Researcher: The target is a tetratricopeptide repeat protein from Dinophyceae: MLYTDYGFTLVALGRFEEAVGPLQQGLTRNAAVPHAQNALGYAFANMQMLQEAQDAFAQGLEYDPENPLIWSNLAVVWMAAGAFQQAAQGLEKALALETGP

The starting antibody Fv has a heavy chain (HC) and a light chain (LC), each numbered sequentially: VH: DVQLQESGPSLVKPSQTLSLTCSVTGDSITNNFWSWIRKFPGNRLEYMGFVDYKGKTYYNPSLKSRISITRDTSKNQYYLDLNSVTTEDTATYYCANNNLAYWGQGTLVTVSA VL: DIVLTQSPATLSVTPGNSVSLSCRASQSAIYFLHWYQQKSHESPRLLIKYGDKLQSGIPSRFSGSGSGTDFTLSINSVETEDFGMYFCQQSVDYPYTFGGGTKLEIK

A model of the two together, with the target as the first chain:
Amino acid sequence: MLYTDYGFTLVALGRFEEAVGPLQQGLTRNAAVPHAQNALGYAFANMQMLQEAQDAFAQGLEYDPENPLIWSNLAVVWMAAGAFQQAAQGLEKALALETGP
Amino acid sequence: DVQLQESGPSLVKPSQTLSLTCSVTGDSITNNFWSWIRKFPGNRLEYMGFVDYKGKTYYNPSLKSRISITRDTSKNQYYLDLNSVTTEDTATYYCANNNLAYWGQGTLVTVSA
Amino acid sequence: DIVLTQSPATLSVTPGNSVSLSCRASQSAIYFLHWYQQKSHESPRLLIKYGDKLQSGIPSRFSGSGSGTDFTLSINSVETEDFGMYFCQQSVDYPYTFGGGTKLEIK
């Protein structure tokens, strides 16, 4: 958890490239931390590394497929990559998760 | 190398509780989400539920609160309890990590009077 | 629950020929669809993740394609060791669900 906490702090400071190492190190120790996968994906997205961002968000969804934040972030990355139908599906999923039950 | 192994009784009487243990080696159970899956006669697979790295659980609604998944981090084990079993619960039971990349060998549990 | 329908239920093939196995989802899985092989007396073995990502240690004659509701597992030049059951599994929504399986057998 210490590596992931450090990575979160770096993301919050906008130091995205620096956040990647600590986040990846934390995920090596525990891959099933969906919010760490989300932070990693967000860092990659802000670095314009769209495929790496997609992969990180997808990993987060394997462990928490009902997380509307991860779905919405993935949808934003899909839109940036031109995958508009996938993005629409992701946003619809995020909306459904926030409104029910 | 992560390895999982199921253990428990192979025969359970109807109305009793089916209790299984999954022993995990090669990684700490606090480093993953851990799940139970069963395969019925006729090759139908059913995802039963998981326990996450904080001990929070998810259960398939099809099991109607008959299921309990717990863990013991000091033994590096997690457990399945399935209450009030019937012959329809006869299946091969597998433990696995939640992304279903690592599976145990499976254990056949027969529910019979 | 998302229903995964696999076809055909049984596929007979002579070794050396190529085959395709179908998995259709009752609602979109996007690309969160995975393929497993299960031989007699063994646990499932992960072959393909995310529709088309071949897993480490899996022969390159296996490949996956598709997205949304229609997914295909292809085996180019089937070998005798490939006979057994094949399952698809979705991870877009809980509970995770599996297809009914395709039995690949020698012709």

How does it sit?

Modeller: All structures and binding effects here are computed, not measured. The HC loops meet the target around Arg29 to Pro34 and at Tyr63. LC Ile30, Tyr31 and Phe32 cover a helical face bearing target Leu61, Trp71 and Trp78. LC Lys49 and Asp93 form salt bridges with target Glu62 and Lys93, respectively.

Researcher: Does HC T30L + LC Y31P weaken or strengthen the grip?

Modeller: It is predicted to weaken it greatly. HC Thr30 has a backbone hydrogen bond with target Asn30, and LC Tyr31 has one with target Trp78, but the mutant cannot be placed reliably. Proline may distort CDR-L1, though either mutation could be responsible.

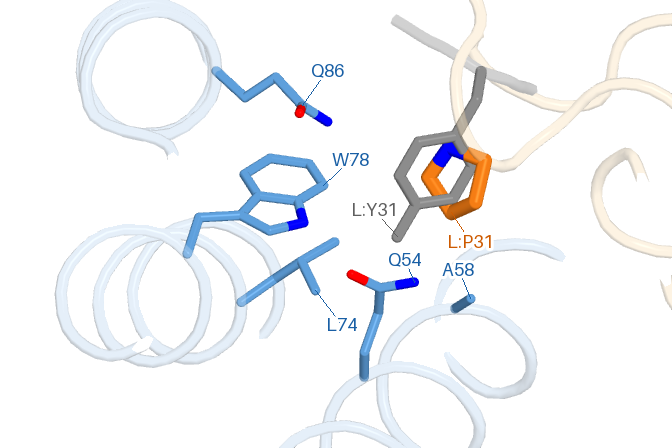
LC Y31P near target Gln54, Trp78 and Gln86, with the old side chain gray, the new one orange and target residues blue. Each close-up shows one of several predicted models, with close polar atoms joined by dashes; the discussion ignores those that don't recur across predictions.

Researcher: Your verdict on LC Y31I: help, hindrance or neither?

Modeller: A predicted help, so it stays. Isoleucine gives up tyrosine's hydrogen bond to target Trp78 and its contact with Gln86, packing instead against Gln54 and Trp78. LC Phe32 also reaches target Leu74. Nonpolar fit may matter more here than the hydroxyl.

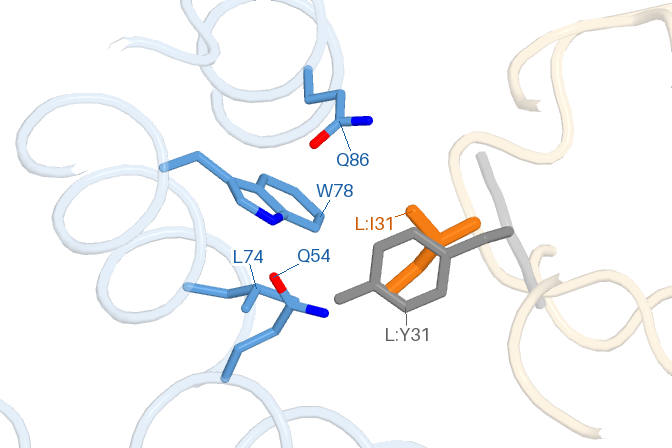
LC Y31I near target Gln54, Leu74, Trp78 and Gln86.

Researcher: Is HC F33V + HC Y58R beneficial, detrimental or neutral?

Modeller: Beneficial in the prediction, and both are kept. In CDR-H2, Arg58 forms a salt bridge with target Glu66, where tyrosine had no lasting contact. HC Val33 retains target Tyr63 but loses Ala32, and HC Asn31 and Asn98 lose hydrogen bonds. The charge pair may outweigh those losses, but neither mutation is tested alone.

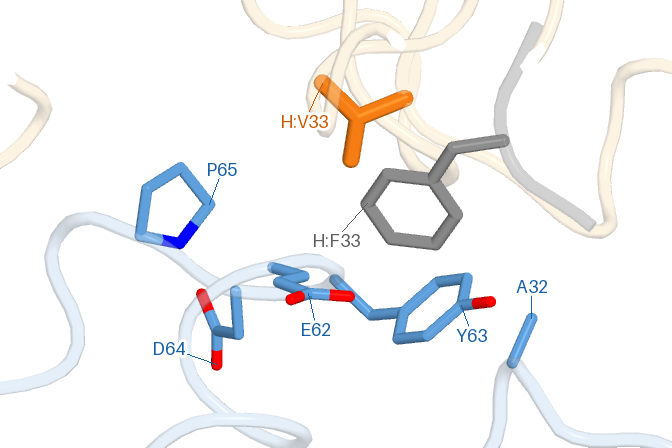
HC F33V near target Ala32, Tyr63 and Pro65.

Researcher: Tell me if HC N99D + LC Y50I compromises binding.

Modeller: Yes, predicted binding suffers, so both are dropped. HC Asn99 and LC Tyr50 each hydrogen-bond to target Glu62. Aspartate puts a like charge beside it, while isoleucine loses that bond and only grazes target Ala58, which tyrosine holds. Glu62 seems to prefer hydrogen-bond donors.

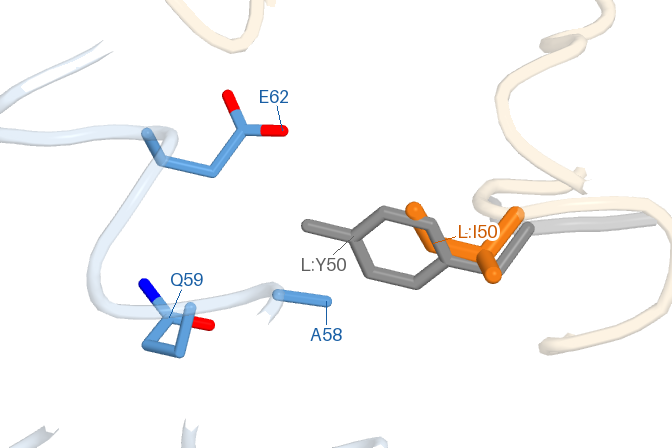
LC Y50I near target Ala58, Gln59 and Glu62.

Researcher: Does LC I30R + LC F32Y tighten or loosen the hold?

Modeller: It should loosen it sharply, and no dependable pose emerges. In the best design so far, LC Ile30 lies against target Trp78, Gln86 and Gln89, and LC Phe32 against Leu61, Trp71 and Trp78. A charge and a hydroxyl may be hard to bury on this largely nonpolar patch.

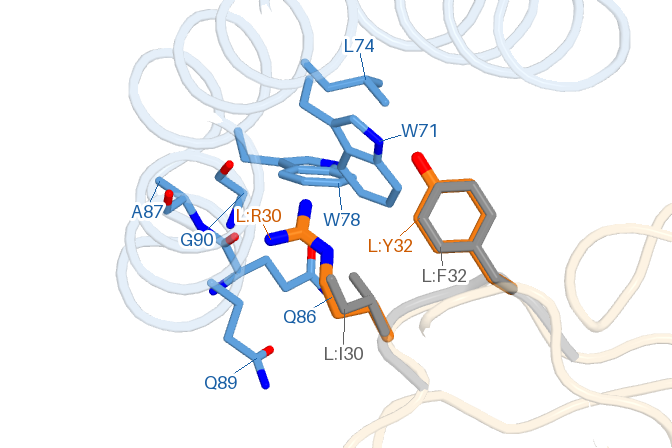
LC I30R + LC F32Y laid onto the earlier design's pose, near target Trp71, Trp78, Gln86 and Gln89.

Researcher: Is LC S28M + LC D93S a help or a hindrance?

Modeller: A large predicted hindrance. LC Met28 touches target Gln89 without serine's hydrogen bond, and LC Ser93 cannot replace the salt bridge to target Lys93. The bridge between LC Lys53 and target Asp55 also disappears. Losing these polar anchors probably explains the drop.

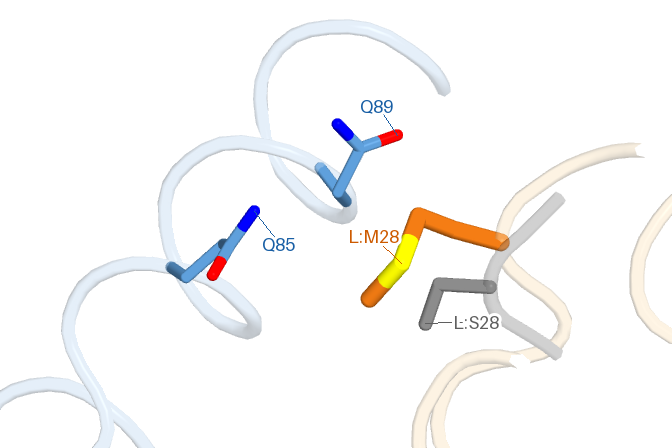
LC S28M near target Gln85 and Gln89.

Researcher: Choose a label for HC N32Q + HC Y53Q.

Modeller: Beneficial, as modelled, and both carry forward. HC Gln32 rests against target Tyr63, as asparagine does. HC Gln53 trades tyrosine's packing on target Pro34 for a hydrogen bond to the Ala32 backbone. An amide may suit that loop, though the pair shares the credit.

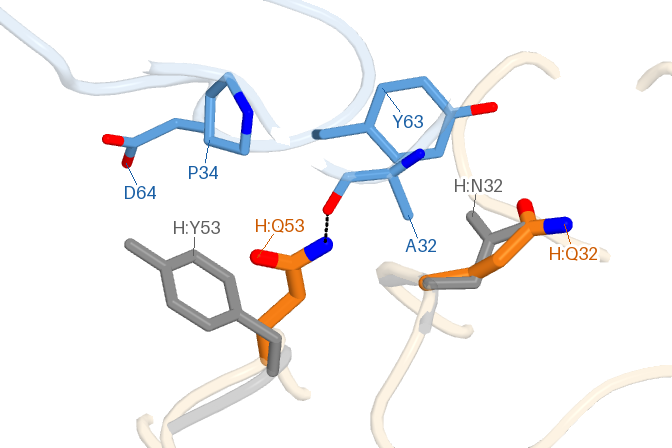
HC N32Q + HC Y53Q near target Ala32, Pro34 and Tyr63.

Researcher: Does LC V92N + LC D93R compromise binding?

Modeller: Yes, severely, by prediction. In CDR-L3, Asn92 gains a backbone hydrogen bond with target Lys93, but Arg93 removes the salt bridge to that lysine and brings a positive charge. LC Ser28 also loses its backbone bond with target Gln89. The charge reversal is a plausible cause, though not isolated.

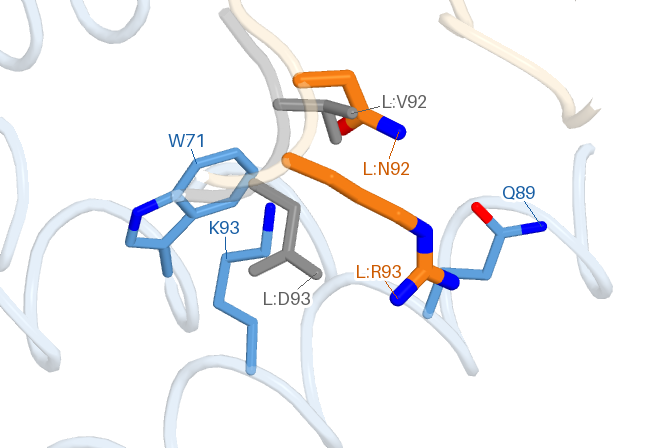
LC V92N + LC D93R near target Trp71, Gln89 and Lys93.

Researcher: Is the grip weaker or stronger with LC S28Y + LC I31V?

Modeller: Much weaker in the model. LC Tyr28 leans on target Gln89 but loses both of serine's hydrogen bonds, and the shorter LC Val31 scarcely reaches target Gln54. Both mutants with a bulkier LC residue 28 fare badly, although each carries a second mutation.

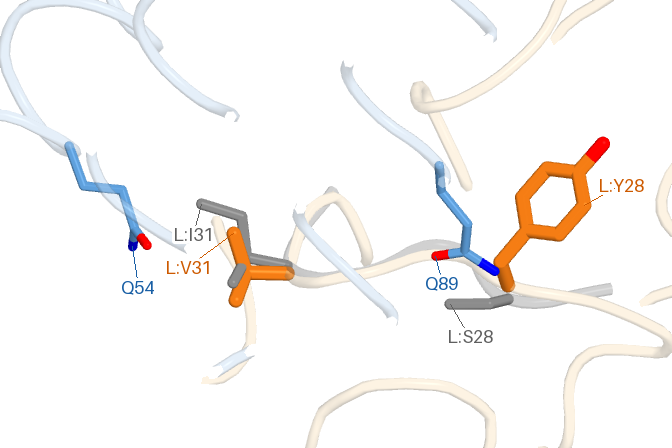
LC S28Y + LC I31V near target Gln54 and Gln89.

Researcher: What is your verdict on LC V92F?

Modeller: A computed help, and it joins the best design so far. Valine only brushes target Trp71, Gln89 and Lys93. Phenylalanine packs against the first two and makes a backbone hydrogen bond with the lysine. The ring apparently fills space that valine leaves open.

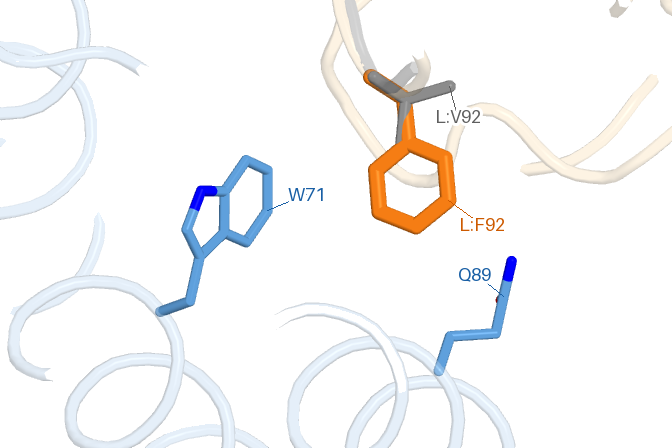
LC V92F near target Trp71 and Gln89.

Researcher: Which label fits HC F50V?

Modeller: Detrimental to predicted binding. HC Phe50 lies against target Pro65 and Glu66, and valine seems too short to hold either. HC Gln53 also loses its bond to target Ala32, and LC Phe92 its contact with Gln89, suggesting a wider shift. Phenylalanine stays.

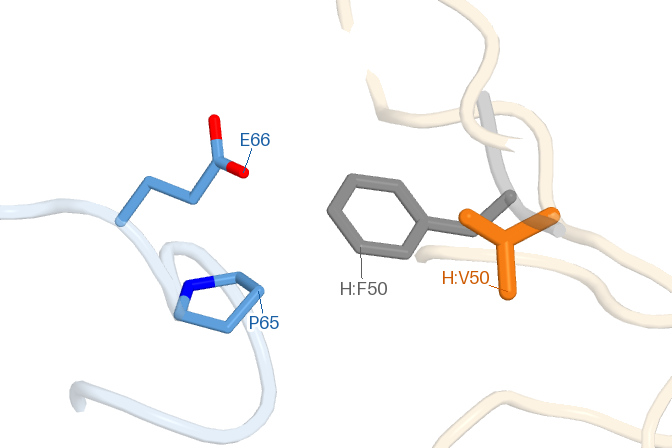
HC F50V near target Pro65 and Glu66.

Researcher: Tell me if LC F92L compromises binding.

Modeller: Yes, it is expected to. Leucine keeps the contact with target Trp71 and the backbone bond with Lys93, but loses Gln89. Being hydrophobic seems insufficient without the ring's reach, so LC Phe92 remains.

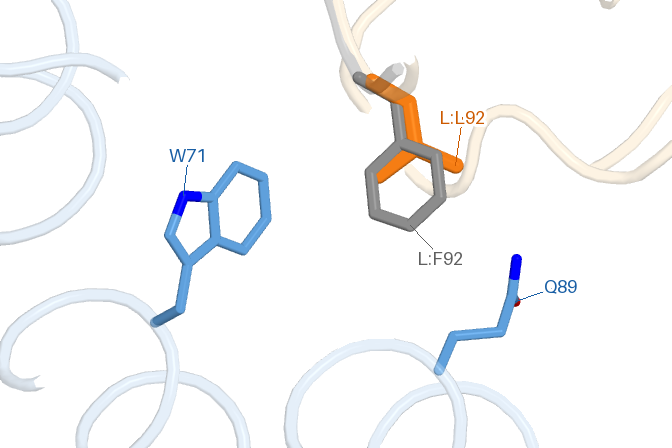
LC F92L near target Trp71 and Gln89.

Researcher: Does LC F32I weaken or strengthen the grip?

Modeller: It weakens the predicted grip greatly. Phenylalanine spans target Leu61, Trp71 and Trp78, whereas isoleucine holds only Trp71. HC Lys56 also loses a salt bridge with target Glu66. Together with the earlier tyrosine mutant, this suggests the site favors a broad ring without a hydroxyl.

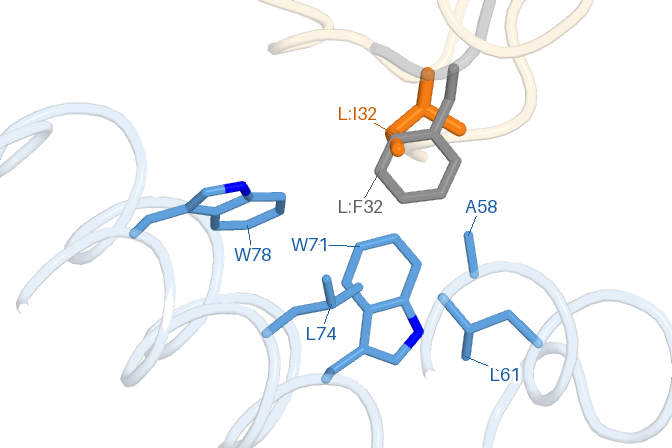
LC F32I near target Leu61, Trp71 and Trp78.

Researcher: Help, hindrance or neither for HC N98L + LC Y94F?

Modeller: A help in the prediction, and both are kept. In CDR-H3, Leu98 settles against target Glu62 and Pro65, which asparagine hardly reaches, and LC Tyr50 gains packing on Glu62. LC residue 94 makes only glancing contact either way. Better filling around that target loop may explain the gain, but the mutations are not separated.

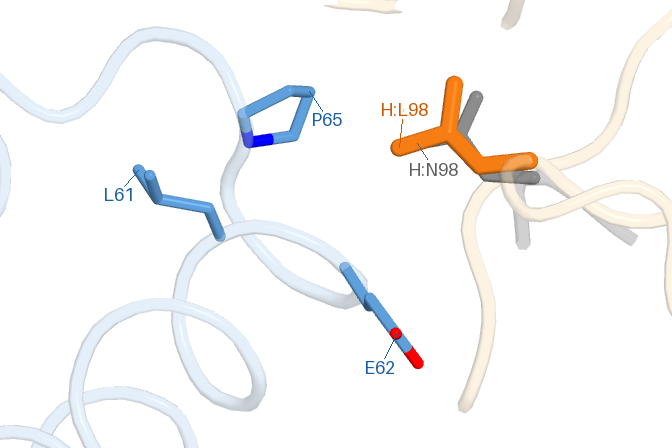
HC N98L near target Leu61, Glu62 and Pro65.

Researcher: Is LC K49A + LC K53N beneficial, detrimental or neutral?

Modeller: Detrimental, as computed, so the lysines stay. Framework Lys49 pairs with target Glu62, and CDR-L2 Lys53 with target Asp55. Both salt bridges vanish, as does the bond from LC Tyr50 to the target Ala58 backbone. This acidic stretch appears to reward positive charge.

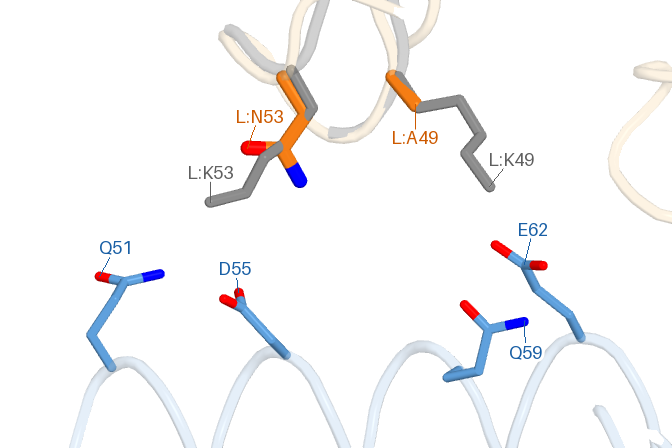
LC K49A + LC K53N near target Asp55 and Glu62.

Researcher: Which design is best overall?

Modeller: The one carrying HC N32Q + F33V + Y53Q + Y58R + N98L and LC Y31I + V92F + Y94F. It is predicted to bind far better than the start, with a confidently modelled interface: VH: DVQLQESGPSLVKPSQTLSLTCSVTGDSITNQVWSWIRKFPGNRLEYMGFVDQKGKTRYNPSLKSRISITRDTSKNQYYLDLNSVTTEDTATYYCANLNLAYWGQGTLVTVSA VL: DIVLTQSPATLSVTPGNSVSLSCRASQSAIIFLHWYQQKSHESPRLLIKYGDKLQSGIPSRFSGSGSGTDFTLSINSVETEDFGMYFCQQSFDFPYTFGGGTKLEIK

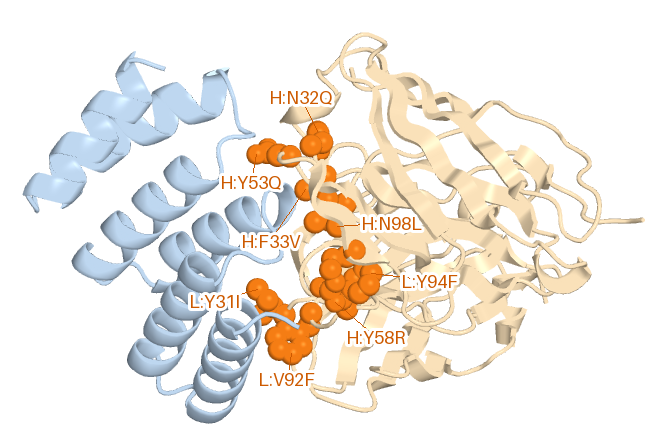
The final complex, with the target pale blue, the binder pale orange and side chains that differ from the start as orange spheres.

Researcher: What does this target want from a binder?

Modeller: The predictions favor nonpolar cover for target Leu61, Trp71 and Trp78, from LC Ile30, Phe32 and Phe92, with LC Ile31 alongside at target Gln54. HC Phe50 and Leu98 similarly cover target Pro65.

They also favor matched charges: LC Lys53, LC Lys49 and HC Arg58 opposite target Asp55, Glu62 and Glu66, and LC Asp93 opposite target Lys93. Hydrogen bonds complete the interface, from HC Asn99 and LC Tyr50 to target Glu62, LC Ser28 to target Gln89, and HC Gln53 to target Ala32.

The clearest thing to avoid is replacing the rings at LC 32, LC 92 or HC 50 with smaller aliphatic side chains. Paired mutations argue, less certainly, against proline or buried polar groups in CDR-L1, bulk at LC 28, an acid beside target Glu62, and broken salt bridges.